Q: The target is a DNA-binding protein from Pseudomonadota: MKKTLIRAASVVAASVGWTGANAHHALSANYIEEVGEVEGVVVEVFWANPHVHYYVEVTGADGSTRIWDLESSNLNGMASAGWSRDTIQVGDRIRVSGRMGREGRPRLALDRESLEIIE

The starting binder is a nanobody, numbered sequentially rather than by an antibody scheme: QVQLVESGGGLVQAGGSLRLSCAASGFTGTIDKAWWYRQAPGKEREWVAAIKWSSGSTWYADSVKGRFTISRDNAKNTVYLQMNSLKPEDTAVYYCNVAIYDTGNRLGLYWGQGTQVTVSA

Backbone model:
């Protein structure tokens, strides 16, 4: 197992104050104002334009699983925020927040400042 | 069980054209997004193009912009990649990737097995 424990810490260094969360989460056709939290294991990372996606498997209390689509910005926006392809890797357990998807769809407009890599 | 079948690959001379297809079957619900990726020998897999199924909006990697066109056929649950003005550096295995919401709003991610494209000088 590789030691990548500092990847999120370098990105989270920009998480000064809670007022920055609003700058990254404009309401869109796919998201509502309500903020939710997702915790699970990253199963895919799609590092590409027009939006980077992280797909996270969340296990419920009953043992069932669901995949959540965590949408972030384009590649230039990721680099500007100090995120790289290695910031979050498949197999990482993460906790994040963001604006929830419409119609109960398991998607989330990722708030990069909320990222916690667990373990 | 969801199946993705890519076709349309082959050998073509530089400057030529190919049209790739990726037909999705074995699911209920709707396709949300589709992507084409490619992987050349000894290189990491790279994104090529994407389409949002509902709107038909498309996005492209800079290396293919103006030469490749992604499209879809809703009735056939098929995504296409029209590749024009092909170059030897386009030689790769091309993969489709599809995100599907089932009728219970569960999200699944599916990859095809790939189709070889070889562009000779």
């Amino acid at each position: 197992m590789k030691k990548t424990l500092i990847r999120a810490a370098s990105v989270v260094a920009a998480s000064v104050g809670w007022t920055g969360a609003n700058a990254h989460h404009a309401l869109s056709a796919n998201y509502i104002e309500e903020v939710g939290e997702v915790e699970g294991v990253v199963v895919e990372v799609f590092w590409a334009n027009p939006h980077v996606h992280y797909y996270v498997e969340v296990t419920g209390a009953d043992g069932s699983t669901r995949i959540w689509d965590l949408e972030s910005s384009n590649l230039n926006g990721m680099a500007s925020a100090g995120w790289s392809r290695d910031t979050i890797q498949v197999g990482d357990r993460i906790r994040v927040s963001g604006r929830m998807g419409r119609e109960g769809r398991p998607r989330l407009a990722l708030d990069r400042e909320s990222l916690e890599i667990i373990e | 069980q969801v199946q993705l079948v890519e076709s349309g690959g082959g050998l073509v001379q530089a400057g030529g054209s190919l049209r790739l297809s990726c037909a999705a079957s074995g699911f209920t619900g709707t396709i949300d997004k589709a992507w084409w990726y490619r992987q050349a020998p000894g290189k990491e897999r790279e994104w090529v193009a994407a389409i949002k199924w509902s709107s038909g909006s498309t996005w492209y990697a800079d290396s293919v912009k103006g030469r490749f066109t992604i499209s879809r056929d809703n009735a056939k649950n098929t995504v296409y990649l029209q590749m024009n003005s092909l170059k030897p550096e386009d030689t790769a295995v091309y993969y489709c990737n599809v995100a599907i919401y089932d009728t219970g709003n569960r999200l699944g991610l599916y990859w095809g097995q790939g189709t070889q494209v070889t562009v000779s000088a």

Where does it sit?

A: All structures and outcomes here are inferred from computational predictions, not measured. The target site combines strand residues F46, H53, Y55 and I67, acidic E44 and D69, and loops around P50 and R105. The nanobody meets it with all three CDR loops and framework residues Y37, W47 and W111.

Q: Before I order the nanobody with Y101W and L109A, are they predicted to hurt binding?

A: Yes, badly. Originally, CDR3's Y101 lies against target R105, P106 and R107, hydrogen-bonding to the last, while binder L109 covers target E44, F46 and Y55. With one enlarged and the other shortened, the variant has no reliable placement.

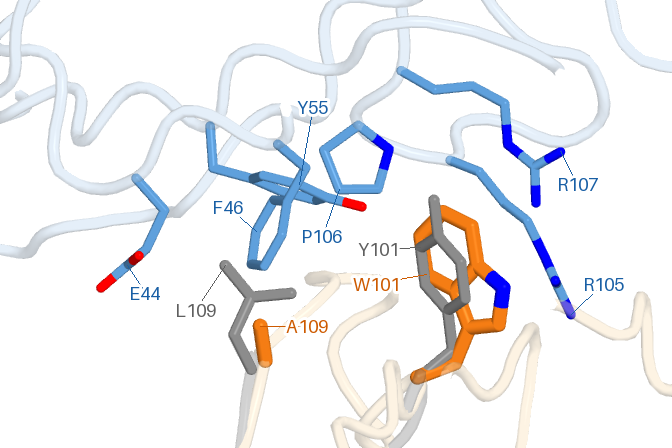
Y101W and L109A are overlaid on the earlier pose near target F46, Y55 and R105, with old side chains gray, new ones orange and target residues blue. In every panel, a dashed line is a polar contact in that particular model; only those that persist from model to model count as bonds in the text.

Q: Do R106F and L107Q improve predicted binding?

A: No, they make it much worse. In the incumbent, the best design so far, CDR3's R106 hydrogen-bonds to the target's T65 backbone, and L107 rests on target Y55, I67 and D69. Polar glutamine may suit that partly greasy patch poorly, but the new pose is uncertain.

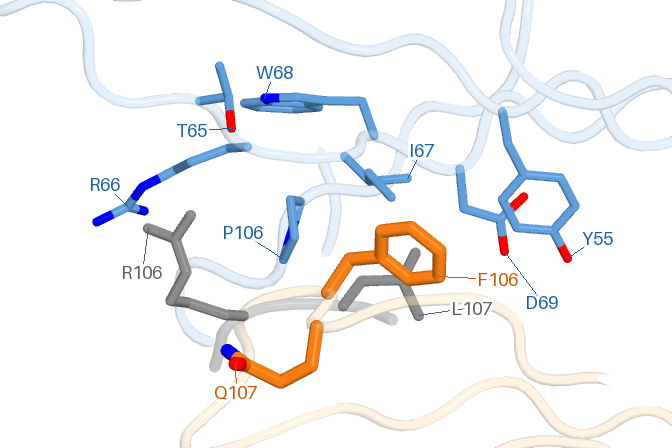
R106F and L107Q are overlaid on the earlier pose near target Y55, T65 and I67.

Q: Up, down or flat: where do L107W and L109Y send modelled binding?

A: Sharply down. Both incumbent leucines touch target Y55. Two bulky rings might crowd it, though no dependable pose emerges to show this.

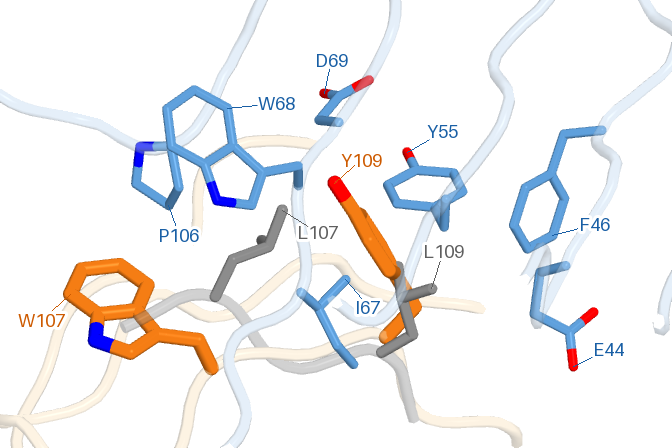
L107W and L109Y are overlaid on the earlier pose near target F46, Y55 and I67.

Q: Are K33T and N105H expected to enhance or reduce affinity?

A: To reduce it. CDR1's K33 touches target H53 and forms a salt bridge with D69, while CDR3's N105 hydrogen-bonds to the target's E103 backbone. Threonine cannot keep that bridge, and the variant's contacts are unresolved.

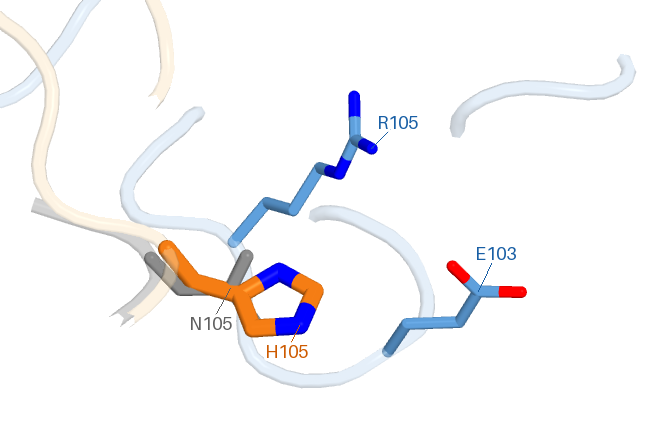
N105H is shown with target E103 and R105.

Q: Is predicted binding better after N97G and L107R, or not?

A: Not. It's far worse, with no trustworthy pose. Glycine removes a CDR3 side chain that touches target F46, and arginine brings charge to a position facing target Y55 and I67. Either could be costly.

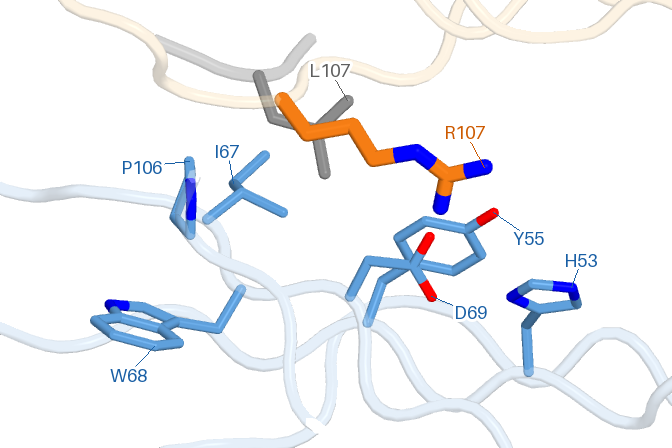
L107R is overlaid on the earlier pose near target Y55, I67 and D69.

Q: Before I order K33Y with S54G, is binding expected to suffer?

A: No, it improves greatly, and this becomes the incumbent. Binder Y33 gives up the bridge to target D69 but contacts P50 as well as H53, and no longer puts a positive charge near target R107. Binder W35 gains contact with target F46, and binder N105 with target R105, while binder L109 leaves F46. CDR2 position 54 has no stable contact either way, so tyrosine is the likelier cause, though it isn't isolated.

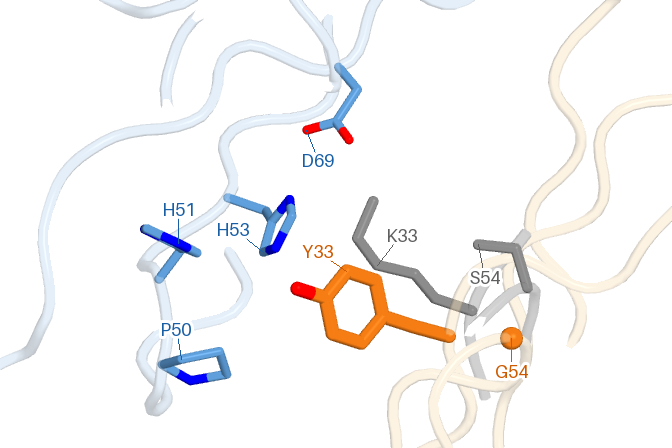
K33Y and S54G are shown with target P50, H53 and D69.

Q: Do L107I and L109M improve modelled binding?

A: No, it gets much worse, and the pose becomes uncertain. Both replacements are hydrophobic, so the leucines' shape may matter around target Y55.

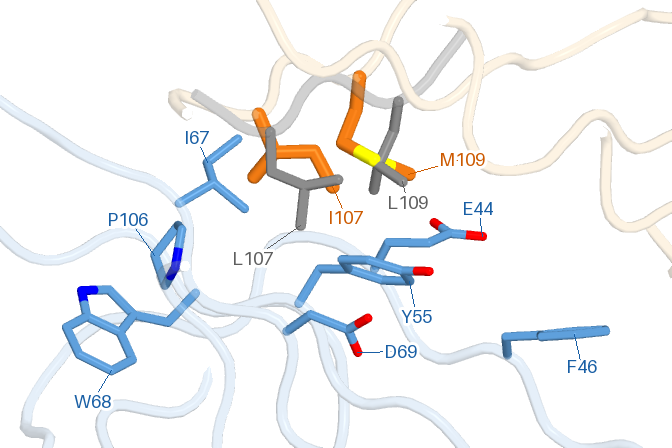
L107I and L109M are shown with target E44, Y55 and I67.

Q: Up, down or flat for predicted binding with D32T, Y101F, G104S and L107I?

A: Far down, without a credible placement. CDR1's D32 loses the charge that pairs with target R107, and binder Y101 loses its hydroxyl, while binder G104 has no regular partner to lose. L107I recurs, but again in company.

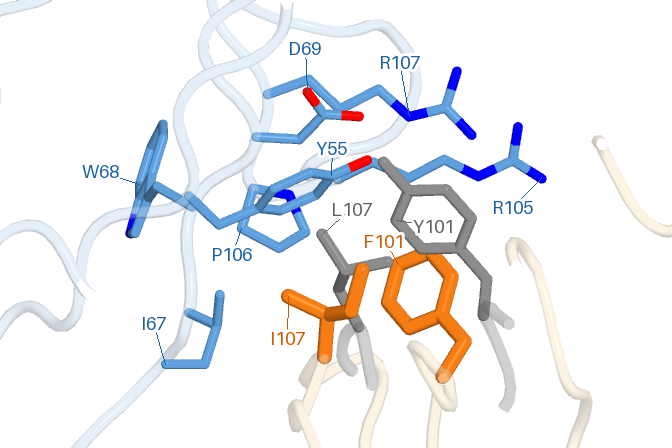
L107I and Y101F are shown with target Y55, I67, R105 and P106.

Q: Should T30V with R106L be affinity-enhancing or affinity-reducing?

A: It's expected to be strongly reducing. CDR1's T30 only grazes target R105, and binder R106 bonds to the target's T65 backbone despite the like-charged R66 nearby. Losing that bond may matter, but the new arrangement is too uncertain to tell.

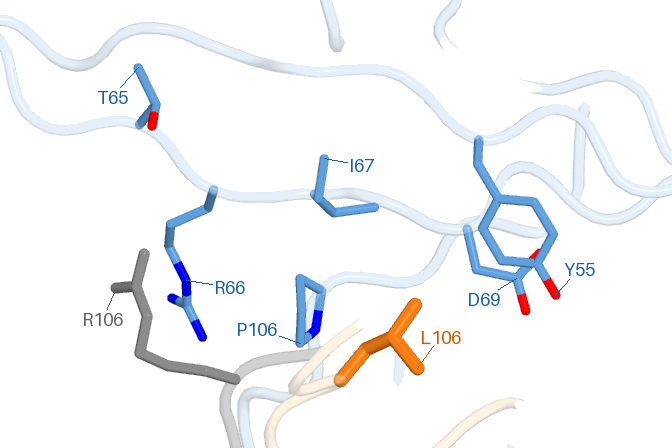
R106L is overlaid on the earlier pose near target T65 and R66.

Q: Is computed binding better after D32N, Y33F, W35Q and L107P?

A: No, it's worse. The nanobody adopts a different pose, with F33 on target V35, G36 and E37 instead of P50 and H53. Binder N32 and Q35 merely brush the target, and P107 has no lasting contact. Changing several anchors together may undo the original fit.

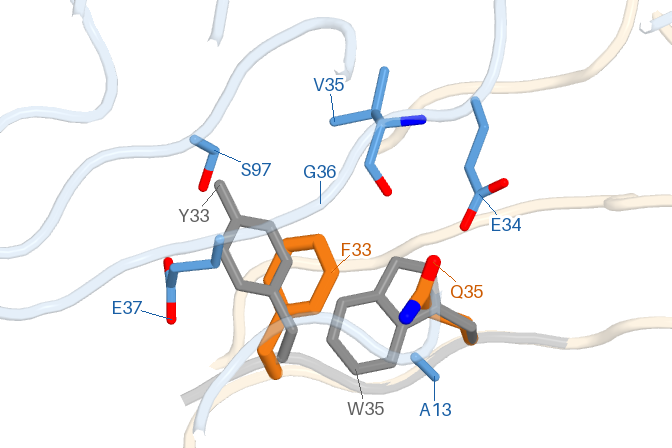
Y33F and W35Q are shown near target E34, V35, G36 and E37, with the old binder overlaid on the new pose.

Q: Before I order W35G, Y101R, R106L and L109G together, do they hurt predicted binding?

A: Yes, severely, and no clear pose remains. The glycines strip away side chains that cover target F46, E44 and Y55, while the new arginine may repel target R105.

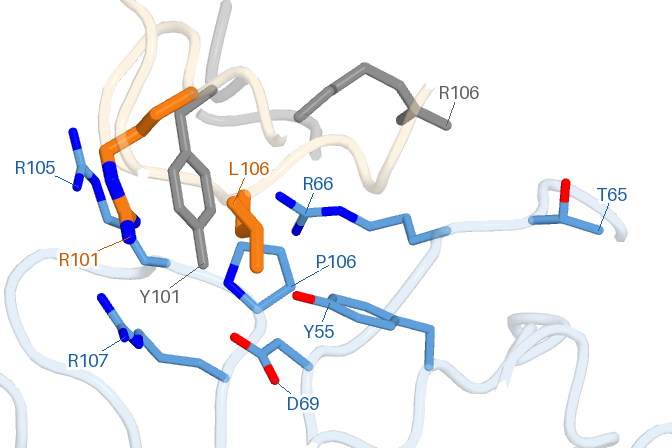
Y101R and R106L are overlaid on the earlier pose near target R66, R105 and P106.

Q: Do D32E and L109S improve predicted binding?

A: Yes, and both carry forward. The longer binder E32 bridges to target R105 as well as R107, and no longer sits close to acidic D69. Binder S109 still touches target Y55 and now hydrogen-bonds to target E44, as does binder W111. Either substitution could supply the gain, which comes despite binder Y33 leaving target P50.

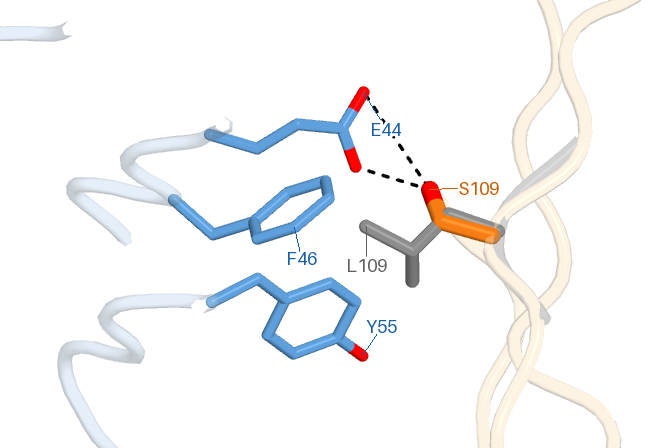
L109S is shown with target E44, F46 and Y55.

Q: Up, down or flat: how do Y33I and W59G affect modelled binding?

A: Steeply down. The incumbent's Y33 leans on target H53, and CDR2's W59 on target N49 and P50. Removing both rings may take away too much support, as the variant cannot be placed reliably.

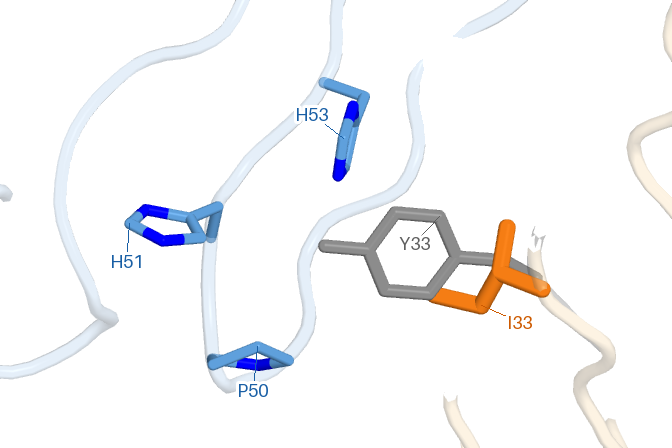
Y33I is overlaid on the earlier pose near target P50, H51 and H53.

Q: Are E32D, K52E, W59G and S109L expected to enhance or reduce affinity?

A: To enhance it, giving a new incumbent. Binder D32 and L109 return to their earlier contacts, G59 only skims target N49 and P50, and CDR2's E52 sits near like-charged target E71. Those contacts hardly explain a gain, but new ones elsewhere might: binder T30 hydrogen-bonds to target R105, and binder W35 reaches target H53 and Y55. W59G is tolerated here, casting suspicion on Y33I in the previous variant.

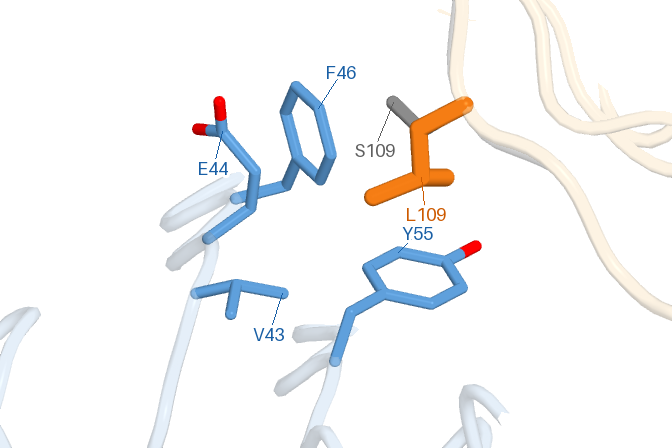
S109L is shown with target E44, F46 and Y55.

Q: Is predicted binding better after S57I and A99H, or not?

A: Not. It's worse. CDR2's I57 settles against target P50, and CDR3's H99 adds contact with target F46 and a hydrogen bond to Y55, which alanine already touches. However, binder W35 loses Y55, so histidine may compete with it for space.

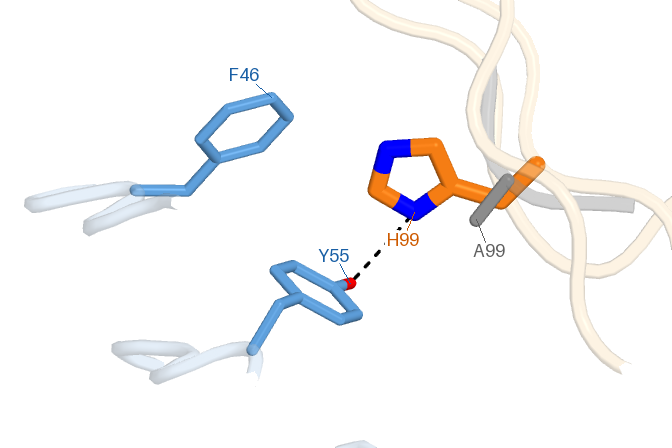
A99H is shown with target F46 and Y55.

Q: Before D32F and Y101T go on the order sheet, are they predicted to hurt?

A: Yes, binding suffers. Binder F32 lies against target D69 and R107 but cannot form a salt bridge, and T101 lacks tyrosine's hold on target R105 and P106. Binder T30 and N105 also lose hydrogen bonds to target R105, suggesting a looser grip on that loop.

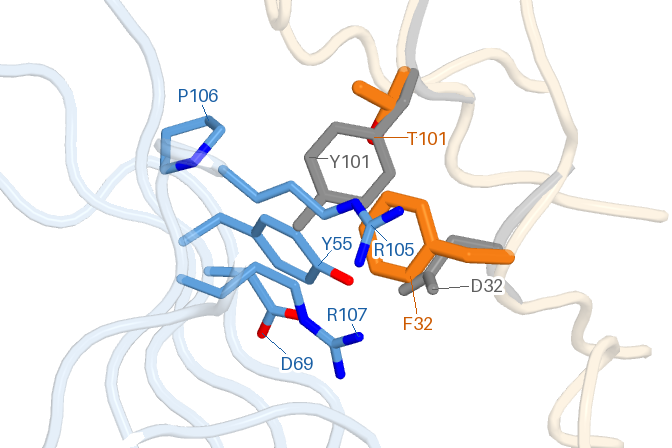
D32F and Y101T are shown with target D69, R105, P106 and R107.

Q: Do T30S, G59T, Y101H and L109I improve computed binding?

A: No, they make it much worse. Binder S30 drops the hydrogen bond to target R105, H101 loses target P106, and I109 trades target E44 for F46. Binder W35 also leaves target H53. These changes apparently outweigh gains such as binder T59's bond to the target's N49 backbone.

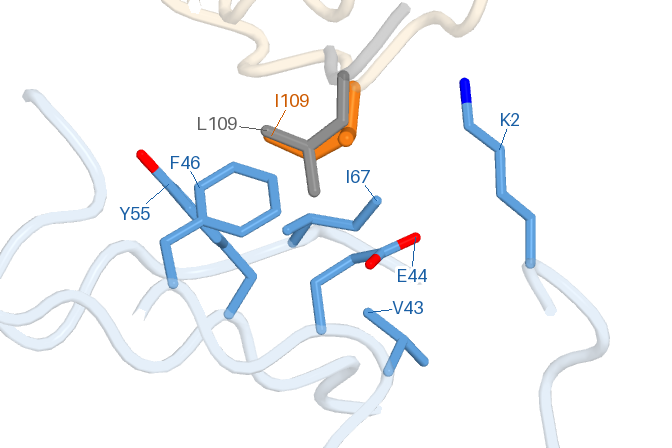
L109I is shown with target E44, F46 and Y55.

Q: Up, down or flat for predicted binding with G59W and N105G?

A: Far down. Binder W59 regains target N49 and P50, but G105 loses asparagine's hydrogen bonds to target E103 and R105. Binder T30 and W35 also lose links to target R105 and H53, respectively. Earlier incumbents carry W59, so N105G is the stronger suspect, though both may contribute.

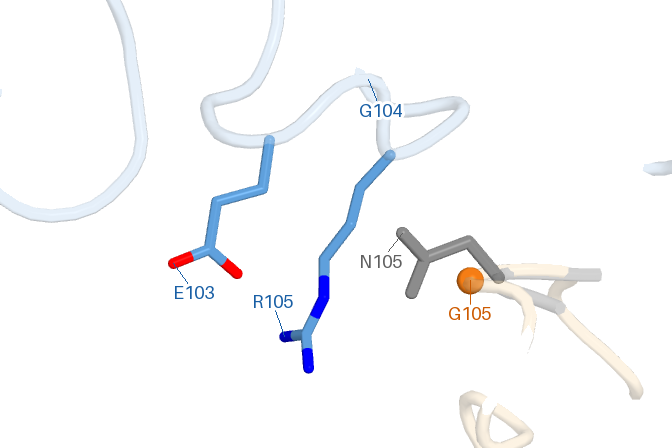
N105G is shown with target E103, G104 and R105.

Q: Are Y33R, T58S, G59W and R106T expected to enhance or reduce affinity?

A: To reduce it. Binder R33 bridges to target D69 and keeps H53 but loses P50. Binder W59 covers target N49 and P50, while S58 and T106 have no stable partners. The framework gains contacts, perhaps too little to offset binder T30 losing its bond to target R105 and binder A99 leaving target Y55.

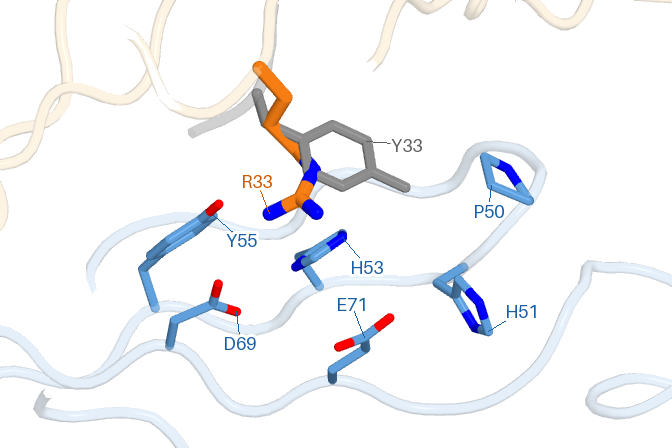
Y33R is shown with target P50, H53 and D69.

Q: Which design comes out best overall?

A: The one with net substitutions K33Y, K52E, S54G and W59G: QVQLVESGGGLVQAGGSLRLSCAASGFTGTIDYAWWYRQAPGKEREWVAAIEWGSGSTGYADSVKGRFTISRDNAKNTVYLQMNSLKPEDTAVYYCNVAIYDTGNRLGLYWGQGTQVTVSA

It is predicted to bind far better than the start, with a confidently modelled interface.

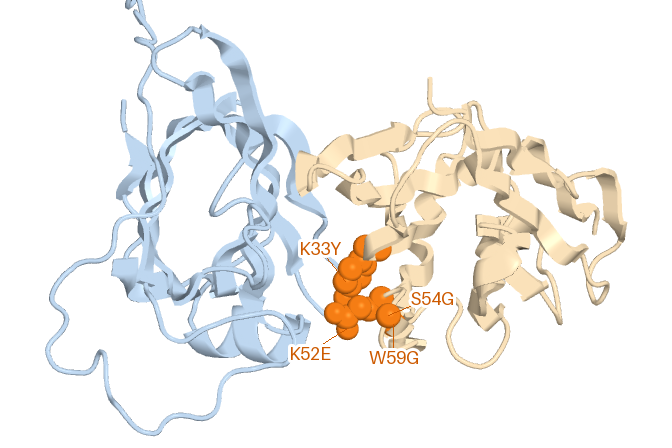
The final complex shows the target in pale blue and the binder in pale orange, with side chains that differ from the start as orange spheres.

Q: What does this target want from a binder?

A: The predictions favor aromatic cover for target F46, H53 and Y55, supplied by binder Y33, W35, Y37 and W111, with a small alanine at 99 and leucine at 107. Binder position 109 accommodates leucine, or serine alongside E32. For the target's basic R105 to R107 stretch, they favor an acid at binder 32, tyrosine at 101, and hydrogen bonds from binder T30 and N105.

They disfavor stripping rings from CDR1, enlarging side chains around target Y55, and replacing binder Y101, N105, R106 or L107. Because every variant combines substitutions, these preferences are inferred from patterns rather than established for single residues.